Substitutions in an antibody Fv directed at a HicB family antitoxin

The target, a type II toxin-antitoxin system HicB family antitoxin: MKNEYTAVVKQEDDWWVGWIEEVPGVNCQEKTYEELKETLKITLKEALEFNRQDALTAAGSGYKEEKIAI

The starting Fv: VH: QVQLVQSGAEVKKPGASVKVSCKASGYTFLIGYMHWVRQAPGQGLEWMGYIVPLEDYKKYAQNFQDRVTMTRDTSISTAYMELSRLRSDDTAVYYCARADRFGTYFRLLDYWGQGTTVTVSS VL: DIVMSQSPSSLSASVGDRVTITCKSSQSLYISAFGKNFLAWYQQKPGKSPKLLIYWASTRQSGVPDRFSGSGSGTDFTLTISSLQPEDFATYYCQQYLHPPTFGQGTKLEIK

Predicted starting complex, target first:
């Protein structure tokens, strides 16, 4: 199953800035659009792993992970 | 409690290599960026680069690009910085420093290791 | 690279004094999309590693005494210590984190 996310990107002065619509806290800035895309991808993966670990910590022990289709 | 513990002092001859370790505890090592910064005696701070432990992604400062290698071992929550072809002006204290999270924070260094003194003398 | 310039390079002061250290960046550190200035201040005591004091130009790190405050925007920033304590004698660095990190050259704060 392929996950895609939506980046909002804009140029502000000499900076490319962007964030991920679906995942709060993934905010990046770089000198070029290509760099911004790379940084957004790396940062998004880290944020998803953080959110996963935070959720499991809150659950403690005895949890089960299940996929939910939308 | 976030803690970064570095390997001990090193004395090296010119042309050698040094590998400094930085063991992390008190947070999830995979999350965040590990930076390396050095400080020559009586001088300011010089950024060397970072590694992203989750992705094994690295970015090096241009003046170190051809001599530095940053690695990590996620099984023991440890980052490494190796500097090759040492010269006397590489004598410095080398710090590892954590960037708190992802996004706009990843270049903000909130916790620092104790430093590793590397002396390069002929 | 974004060049960071601090002034003064060194400063002598007494316990109880109000101290101001300034930092200038070669380009604006403000990104309006985020509403933030990408500027941090660090304290370094002799023989010790740097300690984060202030980030986002004016936000105090947890555990940092209220006497430390940061201000400024764009290219001009200030660290203020409202009433110096004996433990505040150290070297202070500003750092930008908009781009790969660069630091000011430091301001050494000495007693008397």
């Amino acid at each position: 199953m392929k996950n895609e996310y939506t980046a909002v990107v804009k140029q502000e002065d000499d900076w490319w800035v962007g964030w991920i619509e679906e995942v709060p806290g993934v905010n990046c800035q770089e000198k070029t659009y290509e760099e911004l895309k790379e940084t957004l991808k790396i940062t998004l993966k880290e944020a998803l792993e953080f959110n996963r670990q935070d959720a499991l910590t809150a659950a403690g022990s005895g949890y089960k992970e299940e996929k939910i289709a939308i | 409690q976030v803690q970064l513990v570095q390997s001990g002092a090193e004395v090296k001859k010119p042309g050698a290599s040094v590998k400094v370790s930085c063991k992390a505890s008190g947070y999830t090592f995979l999350i965040g960026y590990m930076h390396w910064v050095r400080q020559a005696p009586g001088q300011g701070l010089e950024w060397m680069g970072y590694i992203v432990p989750l992705e094994d992604y690295k970015k090096y400062a241009q003046n170190f690009q051809d001599r530095v290698t940053m690695t990590r071992d996620t099984s023991i929550s440890t980052a490494y910085m190796e500097l090759s072809r040492l010269r006397s002006d590489d004598t410095a204290v080398y710090y590892c420093a954590r960037a708190d999270r992802f996004g706009t924070y990843f270049r903000l260094l909130d916790y620092w290791g104790q430093g590793t003194t590397v002396t390069v003398s002929s | 690279d974004i060049v960071m310039s601090q002034s003064p390079s060194s400063l002598s002061a007494s316990v109880g004094d109000r101290v101001t250290i300034t930092c200038k960046s070669s380009q604006s550190l403000y990104i309006s999309a985020f509403g933030k200035n990408f500027l941090a201040w660090y304290q370094q005591k002799p023989g010790k590693s740097p300690k984060l004091l202030i980030y986002w130009a004016s936000t105090r790190q947890s555990g940092v005494p209220d006497r430390f405050s940061g201000s400024g925007s764009g290219t001009d920033f200030t660290l203020t210590i409202s009433s110096l304590q004996p433990e505040d004698f150290a070297t202070y660095y500003c750092q930008q984190y908009l781009h790969p990190p660069t630091f000011g050259q430091g301001t050494k704060l000495e007693i008397k």

The site combines a helical face, from E35 to Q53, with strands bearing E12, W15, V17, W19 and N27 to E30. Target residues have no prefix, while binder residues carry H: (heavy) or L: (light) and are numbered sequentially along each chain. All structures and binding effects here are predicted, not measured.

1. What do H:I31K, H:E55L and L:L98S do to the starting design? Result: Predicted binding is reduced. Leucine at H:55 still touches K45 but cannot form its salt bridge. H:K31 loses E49, and L:S98 gives up W15 and a backbone hydrogen bond to Q29. The start remains the running best.

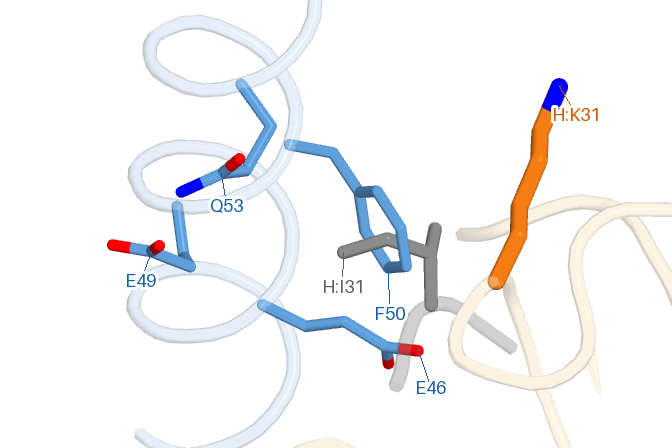
H:I31K near target E49 and F50, with the old side chain gray, the new one orange and target residues blue. In every panel, a dashed line is a polar contact in that particular model; the discussion ignores those that don't recur across predictions.

2. How does a candidate with H:F102Y, L:S32K and L:Y97F fare? Result: Predicted binding is essentially unchanged, so nothing is kept. Tyrosine meets the same residues as H:F102, including T43, A47 and F50, suggesting that either ring fits. The H:E55 salt bridge disappears without evident net cost.

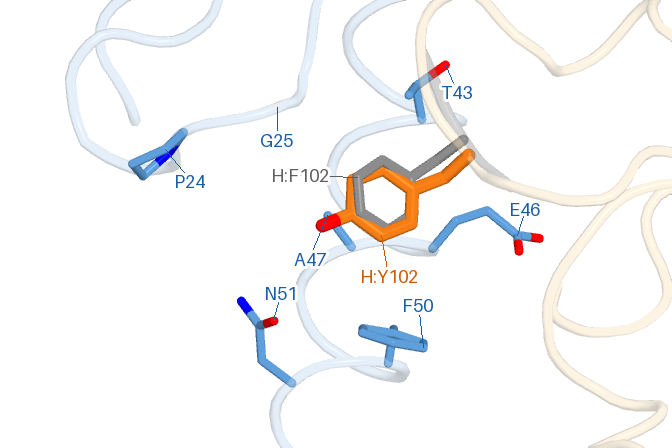
H:F102Y among target G25, T43, E46, A47 and F50.

3. What follows from H:G32F, H:R107G and L:I31T? Result: The candidate scores far below the running best. No reliable pose emerges, so contacts cannot explain the drop, although glycine cannot reproduce the salt bridge from H:R107 to E30.

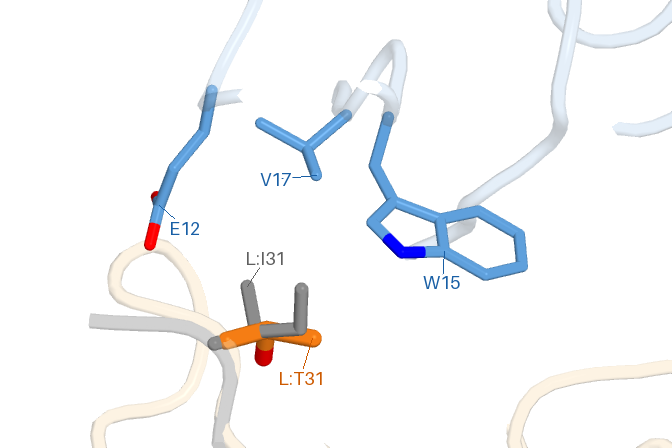
L:I31T, overlaid on the earlier design's pose, near target E12, W15 and V17.

4. What happens with H:F106I, L:S32K and L:Y97F? Result: They are predicted to improve binding and form the new running best. The contacts offer no clear reason: H:I106 only grazes T39, where phenylalanine rested, and L:K32 keeps only the backbone hydrogen bond to E12. Both light-chain substitutions also appear in candidate 2, which hints at a role for H:F106I without isolating it.

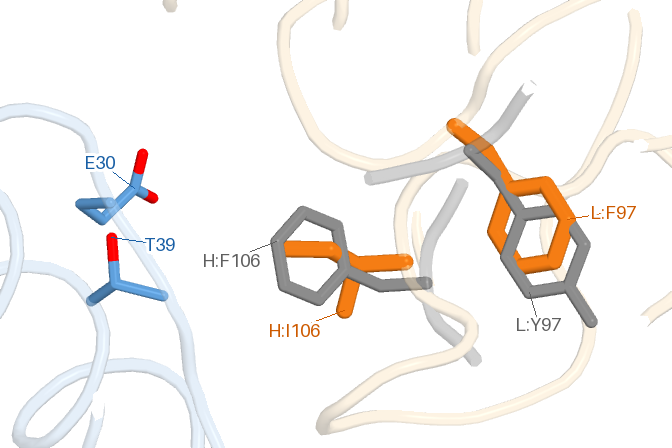
H:F106I and L:Y97F with target E30 and T39.

5. How do H:I31R, H:G32N and L:L98M compare? Result: This candidate is inferior by the score and is dropped. H:R31 gains a hydrogen bond to Q53 and a salt bridge to D54. However, the backbone bonds from H:32 to E46 and L:98 to Q29 vanish, as does the H:E55 salt bridge, and these losses may outweigh the gains.

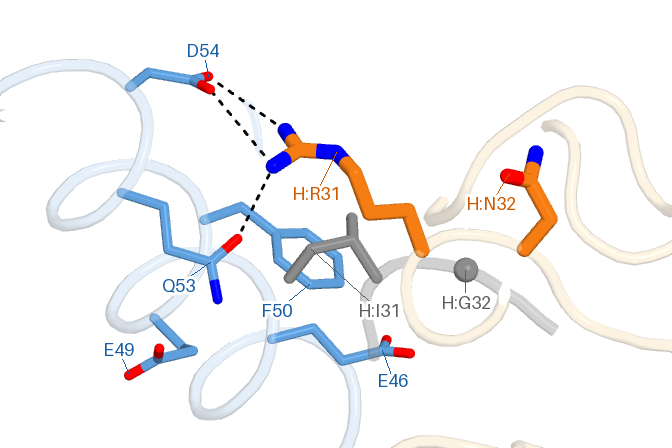
H:I31R and H:G32N beside target E46, F50, Q53 and D54.

6. What is the effect of H:L54M, H:Y57H and L:H99A? Result: Predicted binding is improved, and all three are carried forward. Flexible H:M54 stays against K45 and E46, H:H57 preserves the E38 hydrogen bond and I42 contact, and L:A99 still reaches W15. Smaller side chains appear sufficient at H:57 and L:99, but no new contact explains the gain.

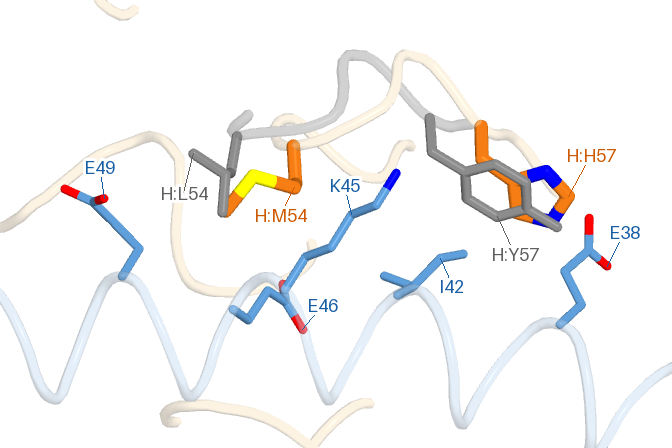
H:L54M and H:Y57H along target E38, I42, K45, E46 and E49.

7. Where do H:L30T, H:E55F and L:A99H place the design? Result: It scores far below the running best. H:F55 lies against I42 and K45 but offers no charge to pair with the lysine, and H:F102 loses T43 and E46. Contacts at the other substituted positions hardly change, so suspicion falls on H:E55F.

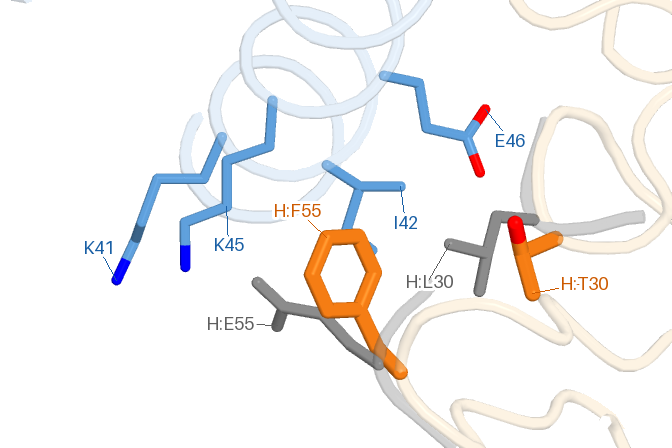
H:E55F and H:L30T near target I42, K45 and E46.

8. What comes of H:M54K, H:I106S and L:K32R? Result: The set is predicted to impair binding, despite new salt bridges from L:R32 to E12 and D13. H:K54 leaves K45 and E46 for E49, perhaps repelled by K45, and the short H:S106 has no stable target contact.

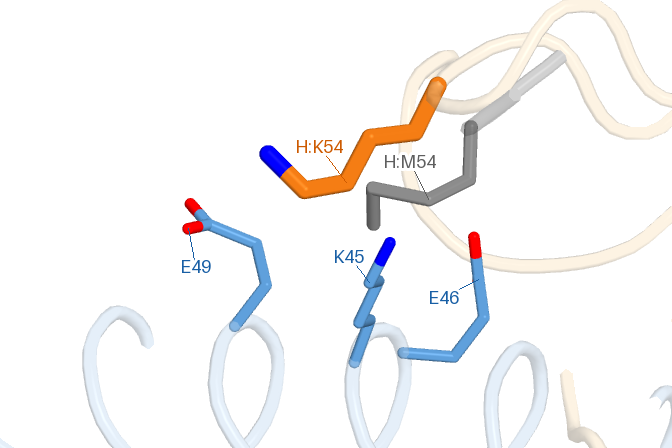
H:M54K beside target K45, E46 and E49.

9. How does the design respond to H:E55Y, H:G103S and L:A33V? Result: Predicted binding is greatly reduced. H:S103 adds hydrogen bonds to the G25 and N27 backbone, and L:V33 reaches W19, but H:Y55 forfeits the K45 salt bridge. Replacing glycine may also strain the CDR-H3 loop.

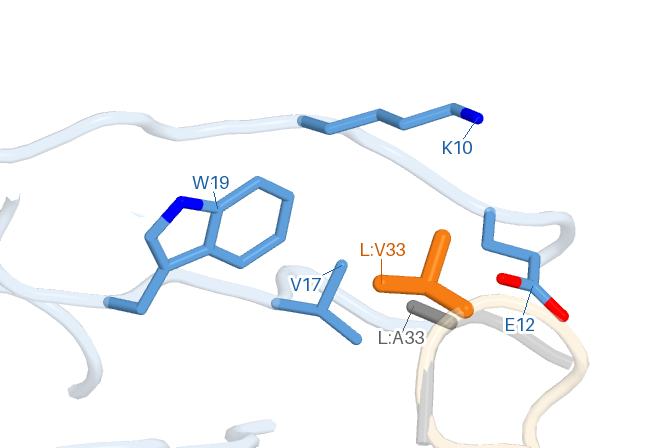
L:A33V near target E12, V17 and W19.

10. What do H:G32N, H:R107K and L:F97K bring? Result: The candidate is far inferior by the score. H:K107 keeps the positive charge yet loses E30, suggesting that arginine's reach and forked tip matter. H:N32 again lacks glycine's backbone bond to E46, and H:K59 parts from E35.

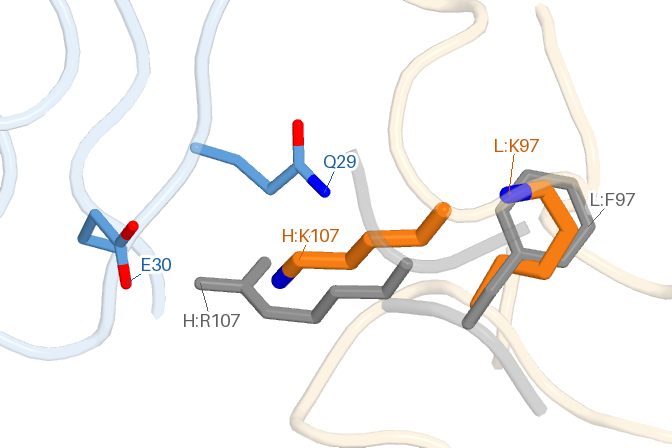
H:R107K and L:F97K with target Q29 and E30.

11. How do H:L30T, H:D100G, H:R101G and H:T104N fare? Result: The candidate scores above the running best and replaces it. H:N104 retains threonine's backbone pairing with N27, while its amide adds hydrogen bonds to the N27 backbone and to Q29. H:T30 only brushes E46, and the glycines make no stable target contact, though they may help the loop settle. The new bonds are a plausible cause, but no substitution is tested alone.

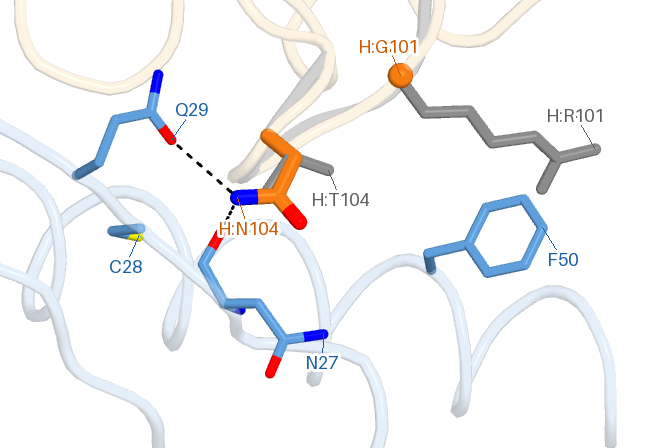
H:T104N and H:R101G with target N27, C28, Q29 and F50.

12. What happens with H:M54N, H:F102W and L:F38T? Result: They are predicted to impair binding severely. H:N54 loses its hold on the helix, the bulkier H:W102 gains G25 but loses E46, and L:T38 scarcely reaches Q29. The added hydrogen bonds of H:N104 also disappear, possibly because tryptophan shifts the loop.

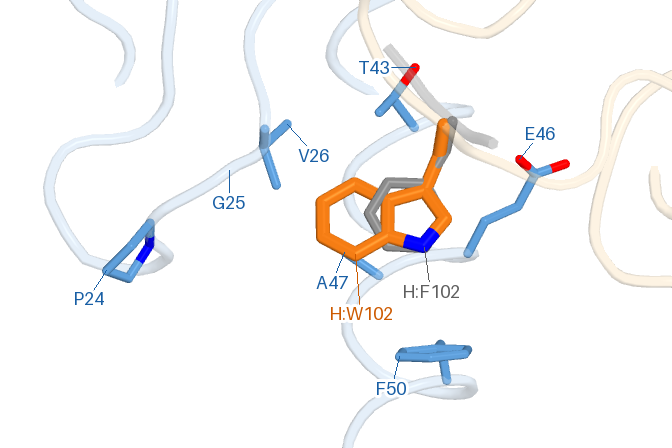
H:F102W among target G25, T43, E46, A47 and F50.

13. What follows from H:Y33H, H:R107I, L:I31L and L:F34I? Result: Predicted binding is sharply reduced. L:F34 spans V17, W19, N27 and C28, whereas isoleucine reaches only V17. The E30 salt bridge goes, as does the packing of H:Y33 against I42 and E46. Wider contacts from L:L31 apparently cannot compensate.

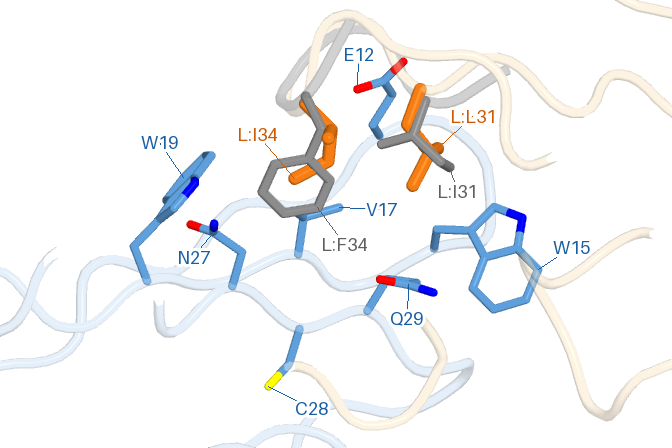
L:F34I and L:I31L near target W15, V17, W19 and N27.

14. Where do L:I31N, L:F38L and L:L98W leave the design? Result: It scores far below the running best. L:W98 adds V17, but L:N31 trades nonpolar contact with W15 for a hydrogen bond to Q29, which L:L38 hardly touches. L:K32 and L:A33 lose their backbone bonds to E12, suggesting that CDR-L1 is displaced.

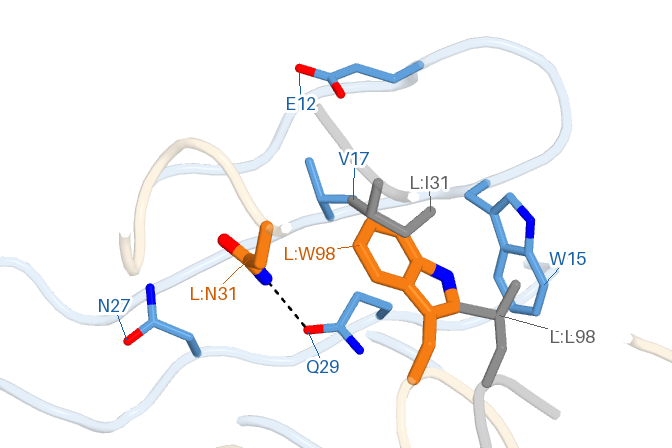
L:L98W and L:I31N beside target E12, W15, V17 and Q29.

15. What is the effect of H:I106N, L:I31V and L:L98S? Result: Predicted binding is about the same, and the running best stands. L:V31 and L:S98 both touch W15, and the backbone bond to Q29 survives. Serine loses those contacts in candidate 1, so its effect seems to depend on its surroundings.

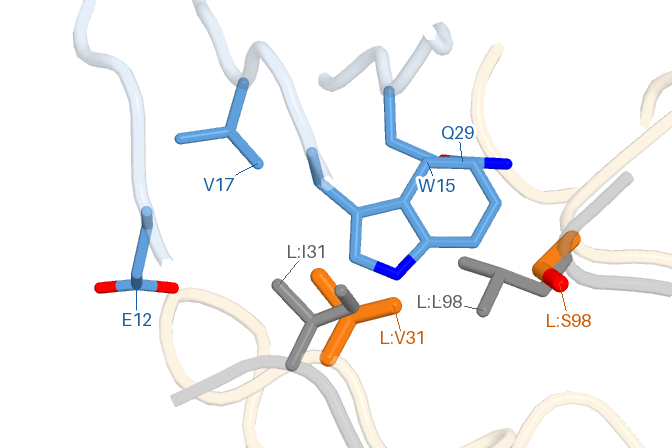
L:L98S and L:I31V near target W15 and Q29.

16. What comes of H:Y33L, H:N104L, L:F34Q and L:F38N? Result: By the score, this candidate is far inferior. Both new light-chain amides hydrogen-bond to Q29, but the broad aromatic packing they replace is gone. H:L104 loses N27 and Q29, and H:L33 only skims the helix.

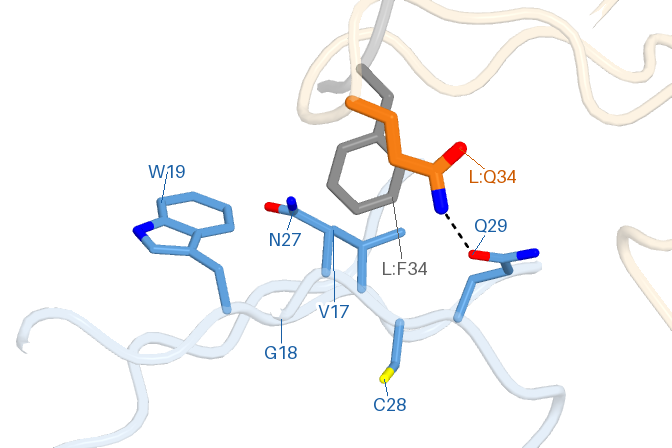
L:F34Q with target V17, W19, N27, C28 and Q29.

17. How do H:I31S, H:V52H, H:E55Q and H:F102V compare? Result: Predicted binding is greatly reduced. The smaller H:S31 and H:V102 both lose F50, neutral H:Q55 loses K45, and H:M54 loses its helix contacts. New hydrogen bonds from H:H52 to E46 and H:Q55 to the I42 backbone seem a poor exchange.

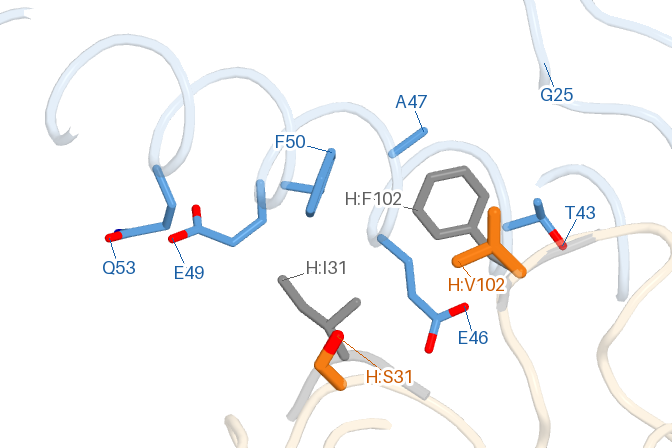
H:F102V and H:I31S near target T43, E46, A47, E49 and F50.

The best design overall is candidate 11, which also carries the substitutions of candidates 4 and 6. It scores far above the start, and its interface is predicted with confidence.

Its sequence: VH: QVQLVQSGAEVKKPGASVKVSCKASGYTFTIGYMHWVRQAPGQGLEWMGYIVPMEDHKKYAQNFQDRVTMTRDTSISTAYMELSRLRSDDTAVYYCARAGGFGNYIRLLDYWGQGTTVTVSS VL: DIVMSQSPSSLSASVGDRVTITCKSSQSLYIKAFGKNFLAWYQQKPGKSPKLLIYWASTRQSGVPDRFSGSGSGTDFTLTISSLQPEDFATYYCQQFLAPPTFGQGTKLEIK

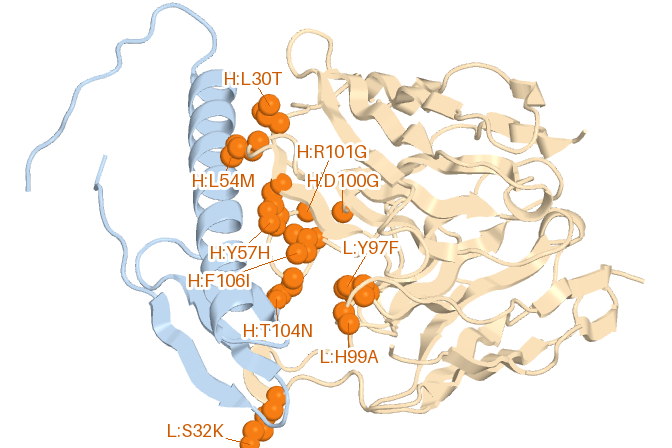
The final complex, with the target pale blue, the binder pale orange and side chains that differ from the start as orange spheres.

What does this target want from a binder? Because substitutions come in groups, preferences at single positions are inferences. On the helical face, the predictions favor a phenylalanine-sized ring at H:102 against T43, A47 and F50, supported by nonpolar H:I31 and H:M54, aromatic H:Y33 and glycine at H:32. They also favor matched charges: H:E55 with K45, H:K59 with E35 and H:R107 with E30.

On the strands, the predictions favor asparagine at H:104 for hydrogen bonds to N27 and Q29, phenylalanines at L:34 and L:38, and a compact nonpolar residue at L:31 against W15. Backbone bonds from CDR-L1 to E12 and from L:98 to Q29 complete this side.

The predictions weigh against neutralizing H:E55, replacing H:R107 even with lysine, enlarging H:G32, and trading aromatic packing for scattered polar contacts. A new hydrogen bond or salt bridge looks most useful when the existing packing and charge pairs survive alongside it.